# Nanobody edits against a Vibrio acyltransferase

The target was an acyltransferase from Vibrio, possibly a single domain of the protein, and the binder was a 122-residue nanobody (VHH).

Target sequence: MKNVSFGSEPHLIEIRDEVTISFNVSFITHDGATWVFRDLYPNVTKFSPILVKKRAFIGANSTILPGVSIGERSIVAAGSVVTRDIPDQEVWGGVPARKIMTFENYLDKLGLEAYE

Starting nanobody: QVQLQESGGGLVQPGGSLTLSCAASGYTSSILSMGWFRQAPGKENEGVAAILIPFDVTTYADSVKGRFTISRDNAKDTVYLRMNSLKPEDTAIYYCASSDELTWRRRGFDYWGQGTQVTVSS

The two are predicted to dock like this:
Amino acid sequence: MKNVSFGSEPHLIEIRDEVTISFNVSFITHDGATWVFRDLYPNVTKFSPILVKKRAFIGANSTILPGVSIGERSIVAAGSVVTRDIPDQEVWGGVPARKIMTFENYLDKLGLEAYE
Amino acid sequence: QVQLQESGGGLVQPGGSLTLSCAASGYTSSILSMGWFRQAPGKENEGVAAILIPFDVTTYADSVKGRFTISRDNAKDTVYLRMNSLKPEDTAIYYCASSDELTWRRRGFDYWGQGTQVTVSS
Repeated sequence: MKNVSFGSEPHLIEIRDEVTISFNVSFITHDGATWVFRDLYPNVTKFSPILVKKRAFIGANSTILPGVSIGERSIVAAGSVVTRDIPDQEVWGGVPARKIMTFENYLDKLGLEAYE
Repeated sequence: QVQLQESGGGLVQPGGSLTLSCAASGYTSSILSMGWFRQAPGKENEGVAAILIPFDVTTYADSVKGRFTISRDNAKDTVYLRMNSLKPEDTAIYYCASSDELTWRRRGFDYWGQGTQVTVSS
């Protein structure tokens, strides 16, 4: 069971072809913290769409914040909070997520080692 | 749980070809990588080929590059190992393995098939 949450505005989330989303991923299309100010600033809650491009991978326990686009063949490392756009073919991680390396460098570091 | 079943092993002459198949069943939506490993008598288990499924990216051991090809049927939970130009040193039990992680390191593979024997001999 992957437990993926699209929240209350799922129509604002576009997931393109061949995207892989792991367990416990949440997409957030508005900032709920602004709710406390709605009496003073009735338009303070903003809704911003999320775009996940072709063949992106979103690691387990990650949160994607409003207005973020995630690039083609990019990786969101497990446990990340993505607050900014992720370019194509990059690996990002952390809270808040930052660039760790390129997709090509990620592949180079995996290696196939035969012995054990 | 994931179950893996290999097929296609057998006896073949040097220079010949075989194609191995590995069918995955069970909770296959969790699989992020699949690979082929082999073990010859008296030798360590070694990786042969693997694929990162979300990206369709493959890797090979140096000893098989140019001769072996790993591929996947997108409509089925099946991977293949096409082996060409077989040599006596390719004789081994070939195991299919899968991982729920983006890895092709042997220690990251949690599910293993029972193995299929490939023998390259005159």

The site included the target's N-terminus, loop residues Thr20, Arg55, Phe57, Arg73 and Ile75, a helical stretch containing Phe103, Tyr106, Leu107 and Leu110, and a tail ending in Tyr115 and Glu116. Numbering is sequential along each chain and follows no antibody scheme. Every edit was made in the binder, on the running best.

All structures and outcomes here came from a computational model and remain plausible but untested predictions.

## Trial 1: L52F and F55P

L52F with F55P ranked far lower than the starting design, and the binder could not be placed reliably. In CDR2, Leu52 had only grazed target Leu107 and Leu110. Binder Phe55 had lain against target Phe57, Arg73, Ile75 and Phe103, its backbone hydrogen-bonded to target Arg55 and Arg73. Proline lacks both the aromatic ring and a backbone NH, a plausible cost, although the two edits were not separated.

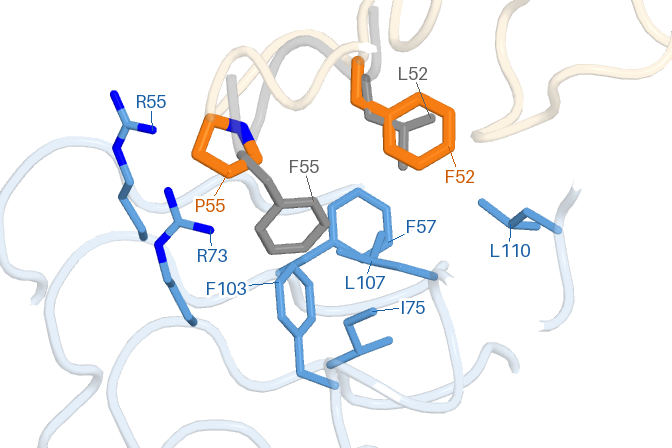
F55P and L52F laid onto the earlier pose near target Phe57, Phe103 and Leu110, with old side chains gray, new ones orange and target residues blue. Only one of the repeated predictions is pictured each time, with dashes for its possible hydrogen bonds; the text counts only contacts that most of the models share.

## Trial 2: L52R and P54N

L52R with P54N gave a large predicted loss and no dependable pose. Binder Pro54, in CDR2, had rested on target Thr20 and Phe57. Asparagine may have loosened the loop, or arginine may have brought an unwelcome charge near the target's leucines.

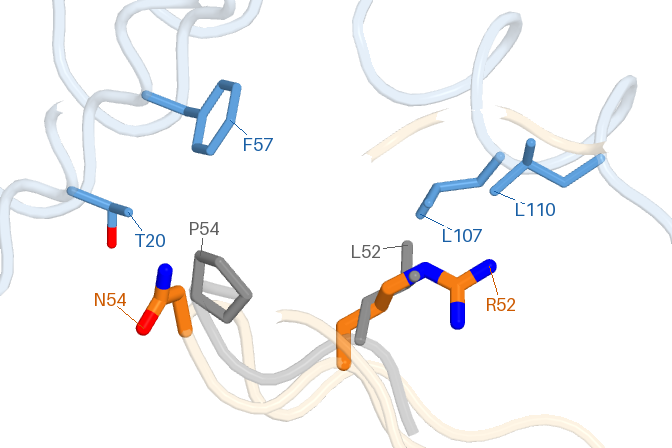
P54N and L52R laid onto the earlier pose beside target Thr20, Phe57, Leu107 and Leu110.

## Trial 3: L102V

L102V was far inferior by the score, with the binder's position left uncertain. Leu102, in CDR3, had contacted target Phe57 and made a backbone hydrogen bond to target Tyr106. Valine is one carbon shorter and may have reached Phe57 less well.

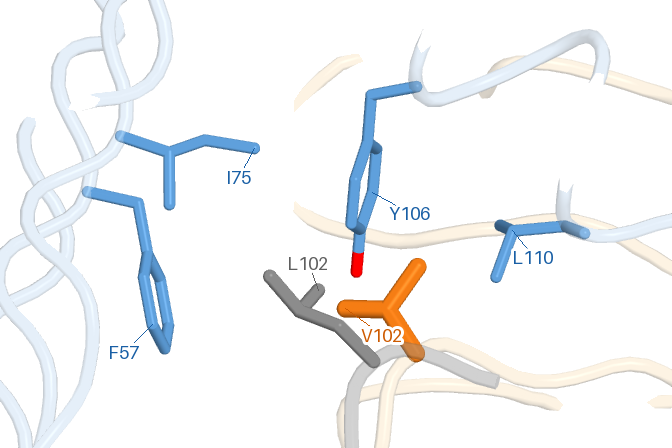
L102V laid onto the earlier pose among target Phe57, Ile75, Tyr106 and Leu110.

## Trial 4: F55S and L102I

F55S with L102I ranked much lower, and no trustworthy complex emerged. Both binder positions had touched target Phe57. A small, polar serine could hardly cover the surface that Phe55 had occupied, but isoleucine's share of the loss was unknown.

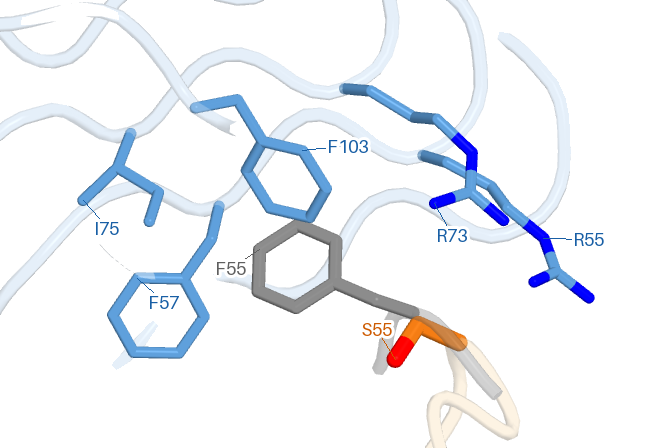
F55S laid onto the earlier pose beside target Arg55, Phe57, Arg73, Ile75 and Phe103.

## Trial 5: D56F and R106A

D56F with R106A brought a large predicted loss and an unresolved pose. Binder Asp56 (CDR2) had only brushed target Arg55, and binder Arg106 (CDR3) had been at the fringe of target Glu113 and Glu116. Such light contacts explained little, though each edit removed a charge opposite to that of its neighbours on the target.

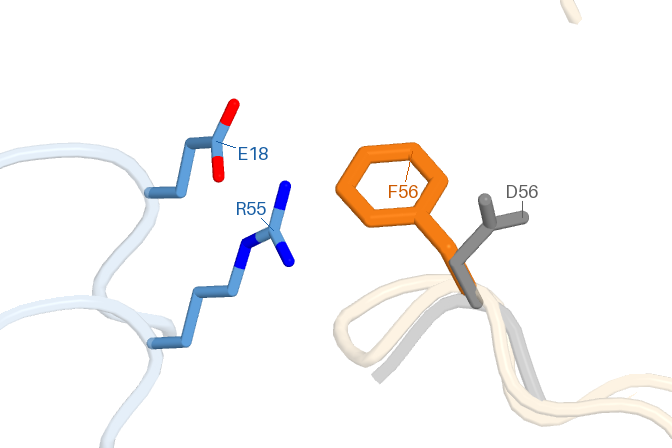
D56F near target Glu18 and Arg55.

## Trial 6: D56Y and L102K

D56Y with L102K was markedly inferior by the score, and the model found no convincing placement. Tyrosine removed the binder's acid near target Arg55, while lysine put a charge where leucine had met target Phe57. Either could have been responsible.

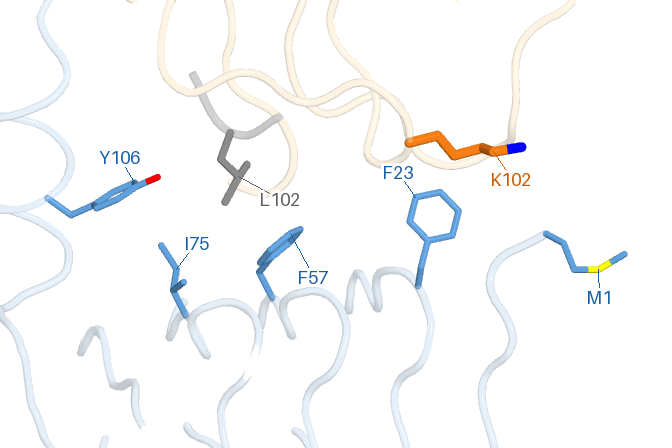
L102K laid onto the earlier pose near target Phe23, Phe57, Ile75 and Tyr106.

## Trial 7: F55R

F55R ranked far lower, again without a reliable pose. Arginine probably suited neither the nonpolar surface of target Phe57, Ile75 and Phe103 nor the positive charges of target Arg55 and Arg73 beside it.

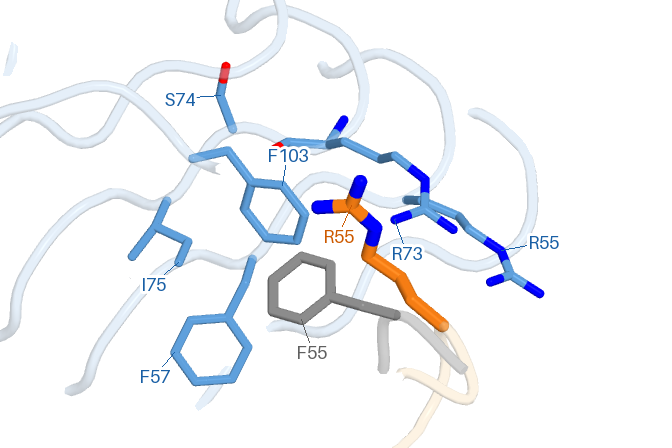
F55R laid onto the earlier pose among target Arg55, Phe57, Arg73, Ile75 and Phe103.

## Trial 8: S30Y and W104F

S30Y with W104F ranked higher and became the running best. In CDR1, Ser30 had made no lasting contact, whereas the longer Tyr30 hydrogen-bonded to the backbone of target Met1 and lay against Lys2. In CDR3, Trp104 had covered target Leu110 and Gly111, and the smaller Phe104 kept only Leu110.

The pose shifted, and binder Thr59 lost its contact with target Leu112, as binder Leu102 lost its hydrogen bond to target Tyr106. The new hold on the N-terminus may have outweighed these losses, but neither edit was tested alone.

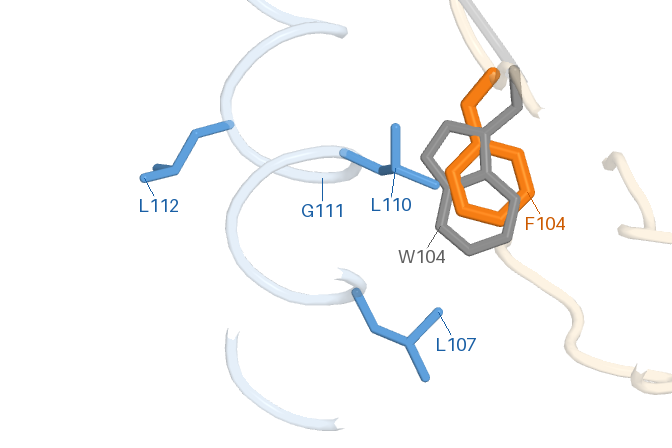
W104F beside target Leu107, Leu110, Gly111 and Leu112.

## Trial 9: F55Y

F55Y produced a large predicted loss, and the binder no longer docked convincingly. Tyrosine differs from Phe55 only by a hydroxyl at the ring's tip. That group may have lacked room or a hydrogen-bond partner near target Ile75 and Phe103.

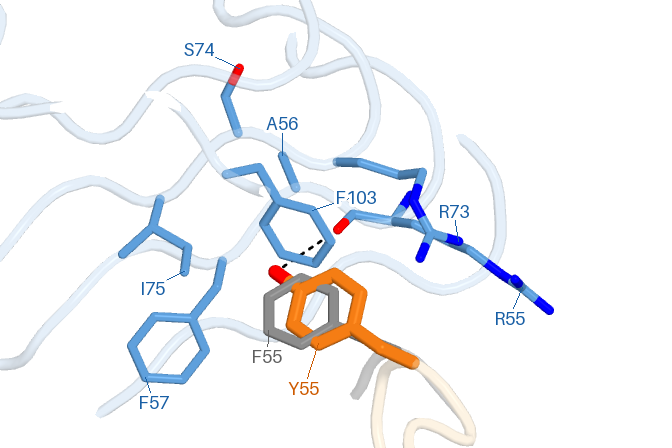
F55Y among target Arg55, Phe57, Arg73, Ile75 and Phe103.

## Trial 10: S29G and F55H

S29G with F55H was far inferior by the score and left the pose in doubt. Binder Ser29, in CDR1, had made only marginal contact with target Lys2. Histidine's smaller, more polar ring may have matched target Phe57 and Ile75 poorly, though glycine could also have loosened CDR1.

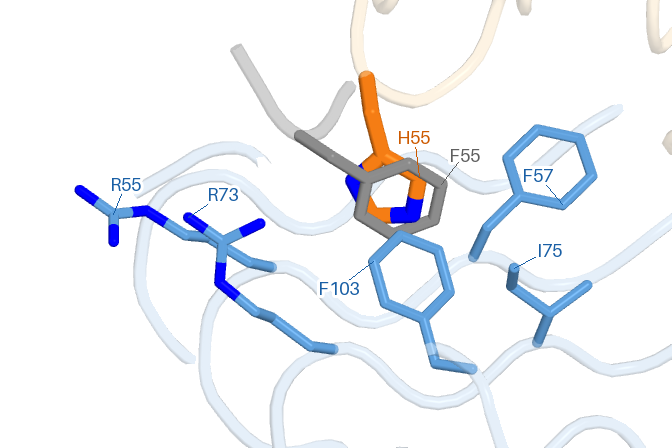
F55H beside target Arg55, Phe57, Arg73, Ile75 and Phe103.

## Trial 11: F55W and D100E

F55W with D100E gave a predicted gain, and both edits were carried forward. Binder Trp55 retained the contacts with target Phe57, Ile75 and Phe103, gave up those with Arg73, and hydrogen-bonded to the backbone of target Arg55. Indole offers a broad nonpolar face and an NH donor, which could suit this patch.

Position 100, in CDR3, had no steady contact as either acid, but an indirect effect could not be excluded. Elsewhere, binder Leu102 came to rest on target Tyr106, and binder Arg105 formed a salt bridge with target Glu116.

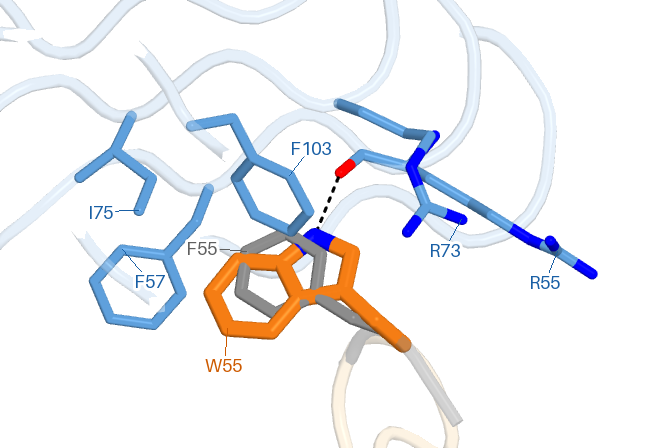
F55W among target Arg55, Phe57, Arg73, Ile75 and Phe103.

## Trial 12: P54F

P54F ranked far lower than the running best, with no credible placement. Proline had fitted against target Thr20 and Phe57. Phenylalanine is also nonpolar, so its bulk or the loss of proline's backbone restraint was the likelier cause.

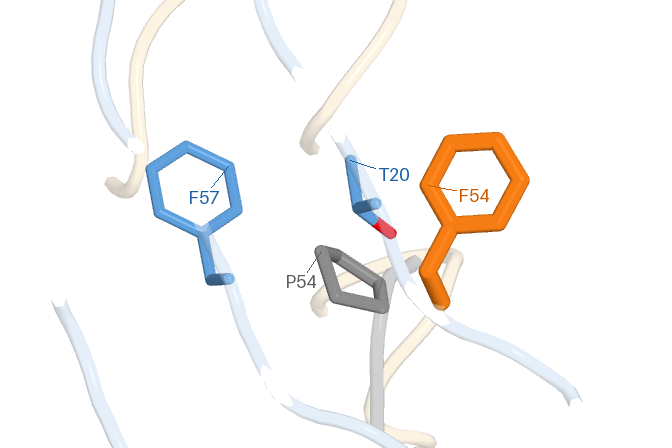
P54F laid onto the earlier pose beside target Thr20 and Phe57.

## Trial 13: Y30Q and L52F

Y30Q with L52F led to a large predicted loss and a different pose. Binder Gln30 kept none of tyrosine's contacts with target Met1 and Lys2. Binder Leu52 had sat on target Leu110, whereas Phe52 met target Phe6 and Ile21. A weaker N-terminal anchor or crowding at position 52 could have displaced the binder.

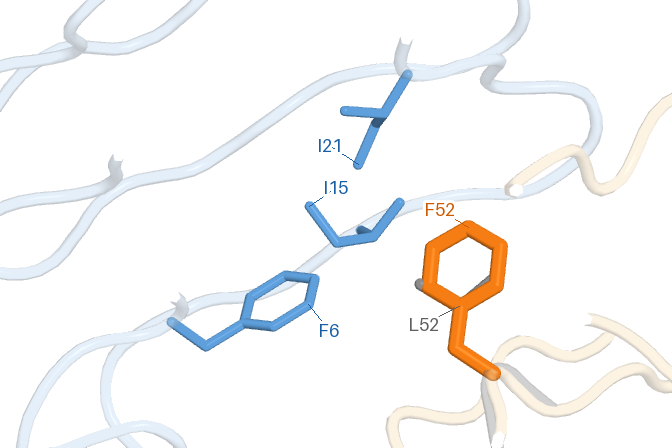
L52F near target Phe6, Ile15 and Ile21, with the old binder laid onto the new pose.

## Trial 14: S29I

S29I was superior by the score and became the running best. Binder Ser29 had by then made a backbone hydrogen bond to target Lys2. Ile29 instead lay against that residue, whose long aliphatic stem can suit a nonpolar partner.

In the framework, binder Phe37 gained contact with target Tyr115, and the backbones of Val48 and Ala49 hydrogen-bonded to it, while binder Leu102 lost target Tyr106. Part of the gain may therefore have come indirectly, through better seating of the target's tail.

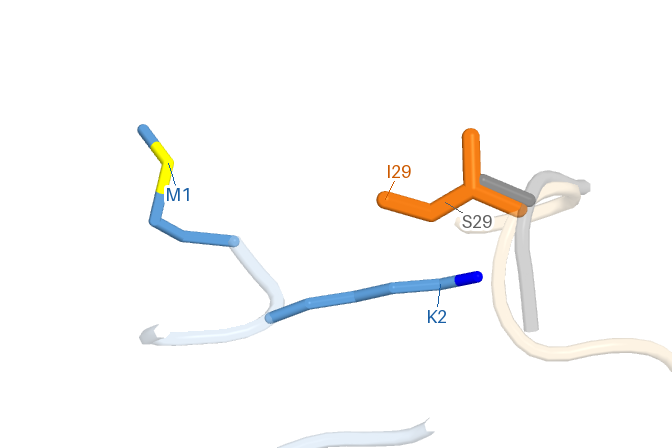
S29I beside target Met1 and Lys2.

## Trial 15: L102F and F104Y

L102F with F104Y ranked much lower. Binder Phe102 kept target Phe57 and added Tyr106. Binder Tyr104 kept target Leu110 and Ala114 and added Gly111, but lacked the backbone-to-backbone hydrogen bond that Phe104 had made with target Tyr115.

Binder Val48 and Arg106 also lost Tyr115, and Arg106 lost its main-chain bond to target Glu116. The larger side chains seemed to gain helix contacts at the expense of the tail.

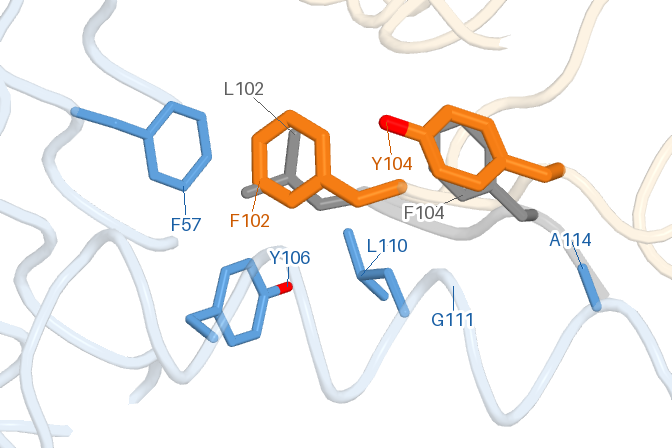
F104Y and L102F among target Phe57, Tyr106, Leu110, Gly111 and Ala114.

## Trial 16: W55Q and R106N

W55Q with R106N was much inferior by the score, and no pose could be trusted. Glutamine can donate a hydrogen bond but lacks the ring that binder Trp55 had laid on target Phe57, Ile75 and Phe103. Asparagine shortened binder Arg106, which had lain along target Tyr115. Both regions may have suffered.

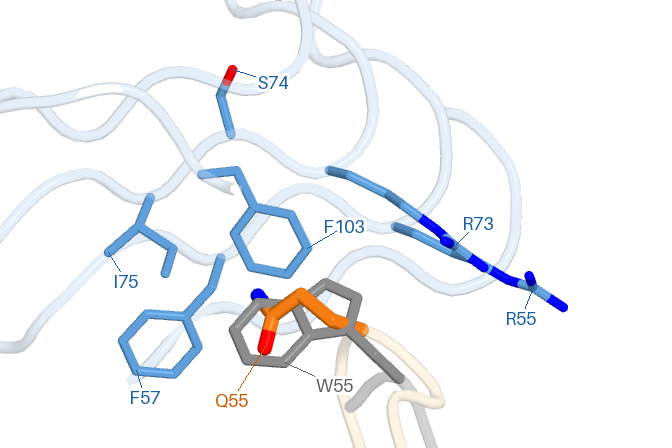
W55Q laid onto the earlier pose among target Arg55, Phe57, Arg73, Ile75 and Phe103.

## Trial 17: D56T and R107S

D56T with R107S resulted in a large predicted loss. Binder position 56 had no persistent contact before or after. In CDR3, Arg107 had shared a main-chain hydrogen bond with target Glu116, which Ser107 did not keep. Binder Ile29 lost target Lys2, and binder Phe37 and Arg106 lost Tyr115. Serine has the same backbone groups, so altered loop shape or lost charge may have been involved.

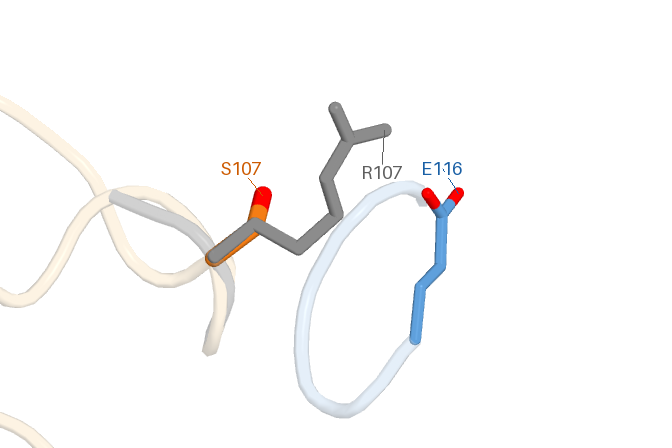
R107S beside target Glu116.

## Trial 18: L102I

L102I ranked about level with the running best and was not kept. Binder Ile102 retained target Phe57 and added Tyr106, while the salt bridge from binder Arg105 to target Glu116 disappeared, perhaps an even trade. Isoleucine branches at the same carbon as valine, so branching alone seemed unlikely to explain trial 3, although the surrounding design had changed.

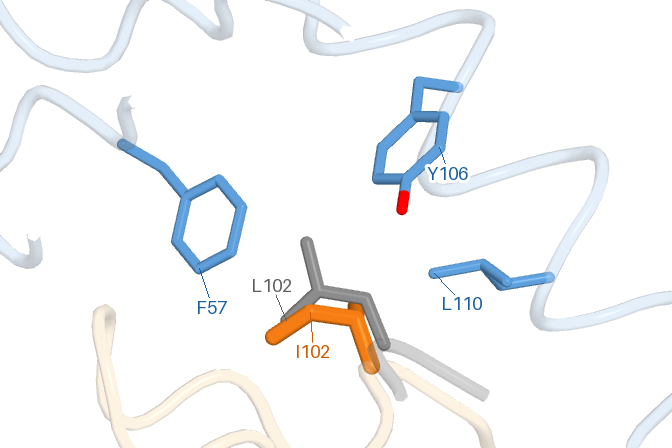
L102I beside target Phe57, Tyr106 and Leu110.

## Trial 19: Y30D and R106G

Y30D with R106G ranked far lower, and the complex became uncertain. Aspartate removed the binder ring that had covered target Met1 and Lys2. Glycine removed the side chain against target Tyr115 and may have loosened the backbone paired with Glu116. The two effects could not be separated.

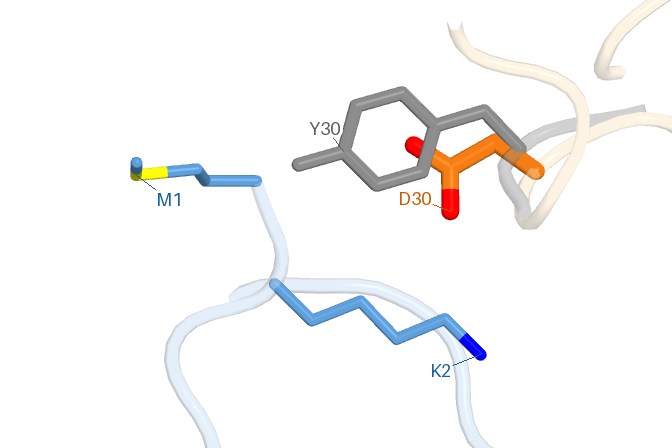
Y30D beside target Met1 and Lys2.

## The final design

The overall best was the design from trial 14, carrying S29I, S30Y, F55W, D100E and W104F. It ranked far higher than the start, and its interface was predicted with confidence.

Final sequence: QVQLQESGGGLVQPGGSLTLSCAASGYTIYILSMGWFRQAPGKENEGVAAILIPWDVTTYADSVKGRFTISRDNAKDTVYLRMNSLKPEDTAIYYCASSEELTFRRRGFDYWGQGTQVTVSS

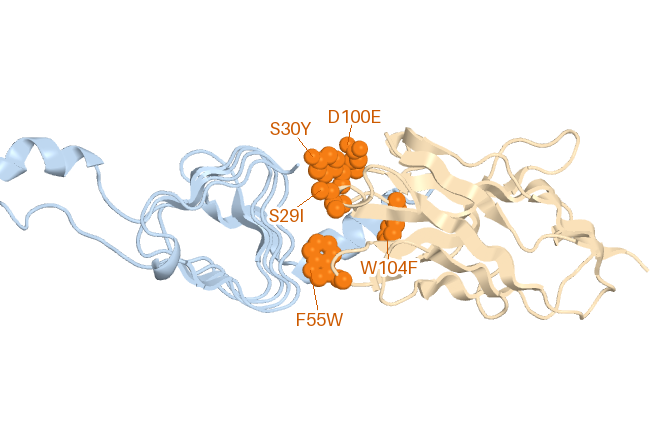
The whole final complex, with the target pale blue, the binder pale orange and side chains that differ from the start as orange spheres.

## What the predictions favored

On the target's Phe57, Ile75 and Phe103 patch, the predictions favored tryptophan or phenylalanine at binder position 55. Around it were the binder's Pro54, Leu32 and a medium aliphatic residue at 102, either leucine or, in the final design, isoleucine. Binder Leu52, Val57 and Phe104 supplied nonpolar cover for the target's helical leucines.

At the target's N-terminus, the favored binder residues were a nonpolar Ile29 and an aromatic, hydrogen-bonding Tyr30. At the tail, target Tyr115 was held by binder Phe37 and Arg106 and by the backbones of residues 48 to 50, 59 and 104. Target Glu116 was met by the charge of binder Arg105 and the backbones of Arg106 and Arg107.

Single edits argued against arginine or tyrosine at 55, phenylalanine at 54 and valine at 102. Paired edits, which assigned blame less clearly, argued against small or polar residues at 55, larger residues at 52, replacing Tyr30 or Asp56, and removing Arg106 or Arg107. The predictions also disfavored added helix contacts that cost the binder its hold on the tail.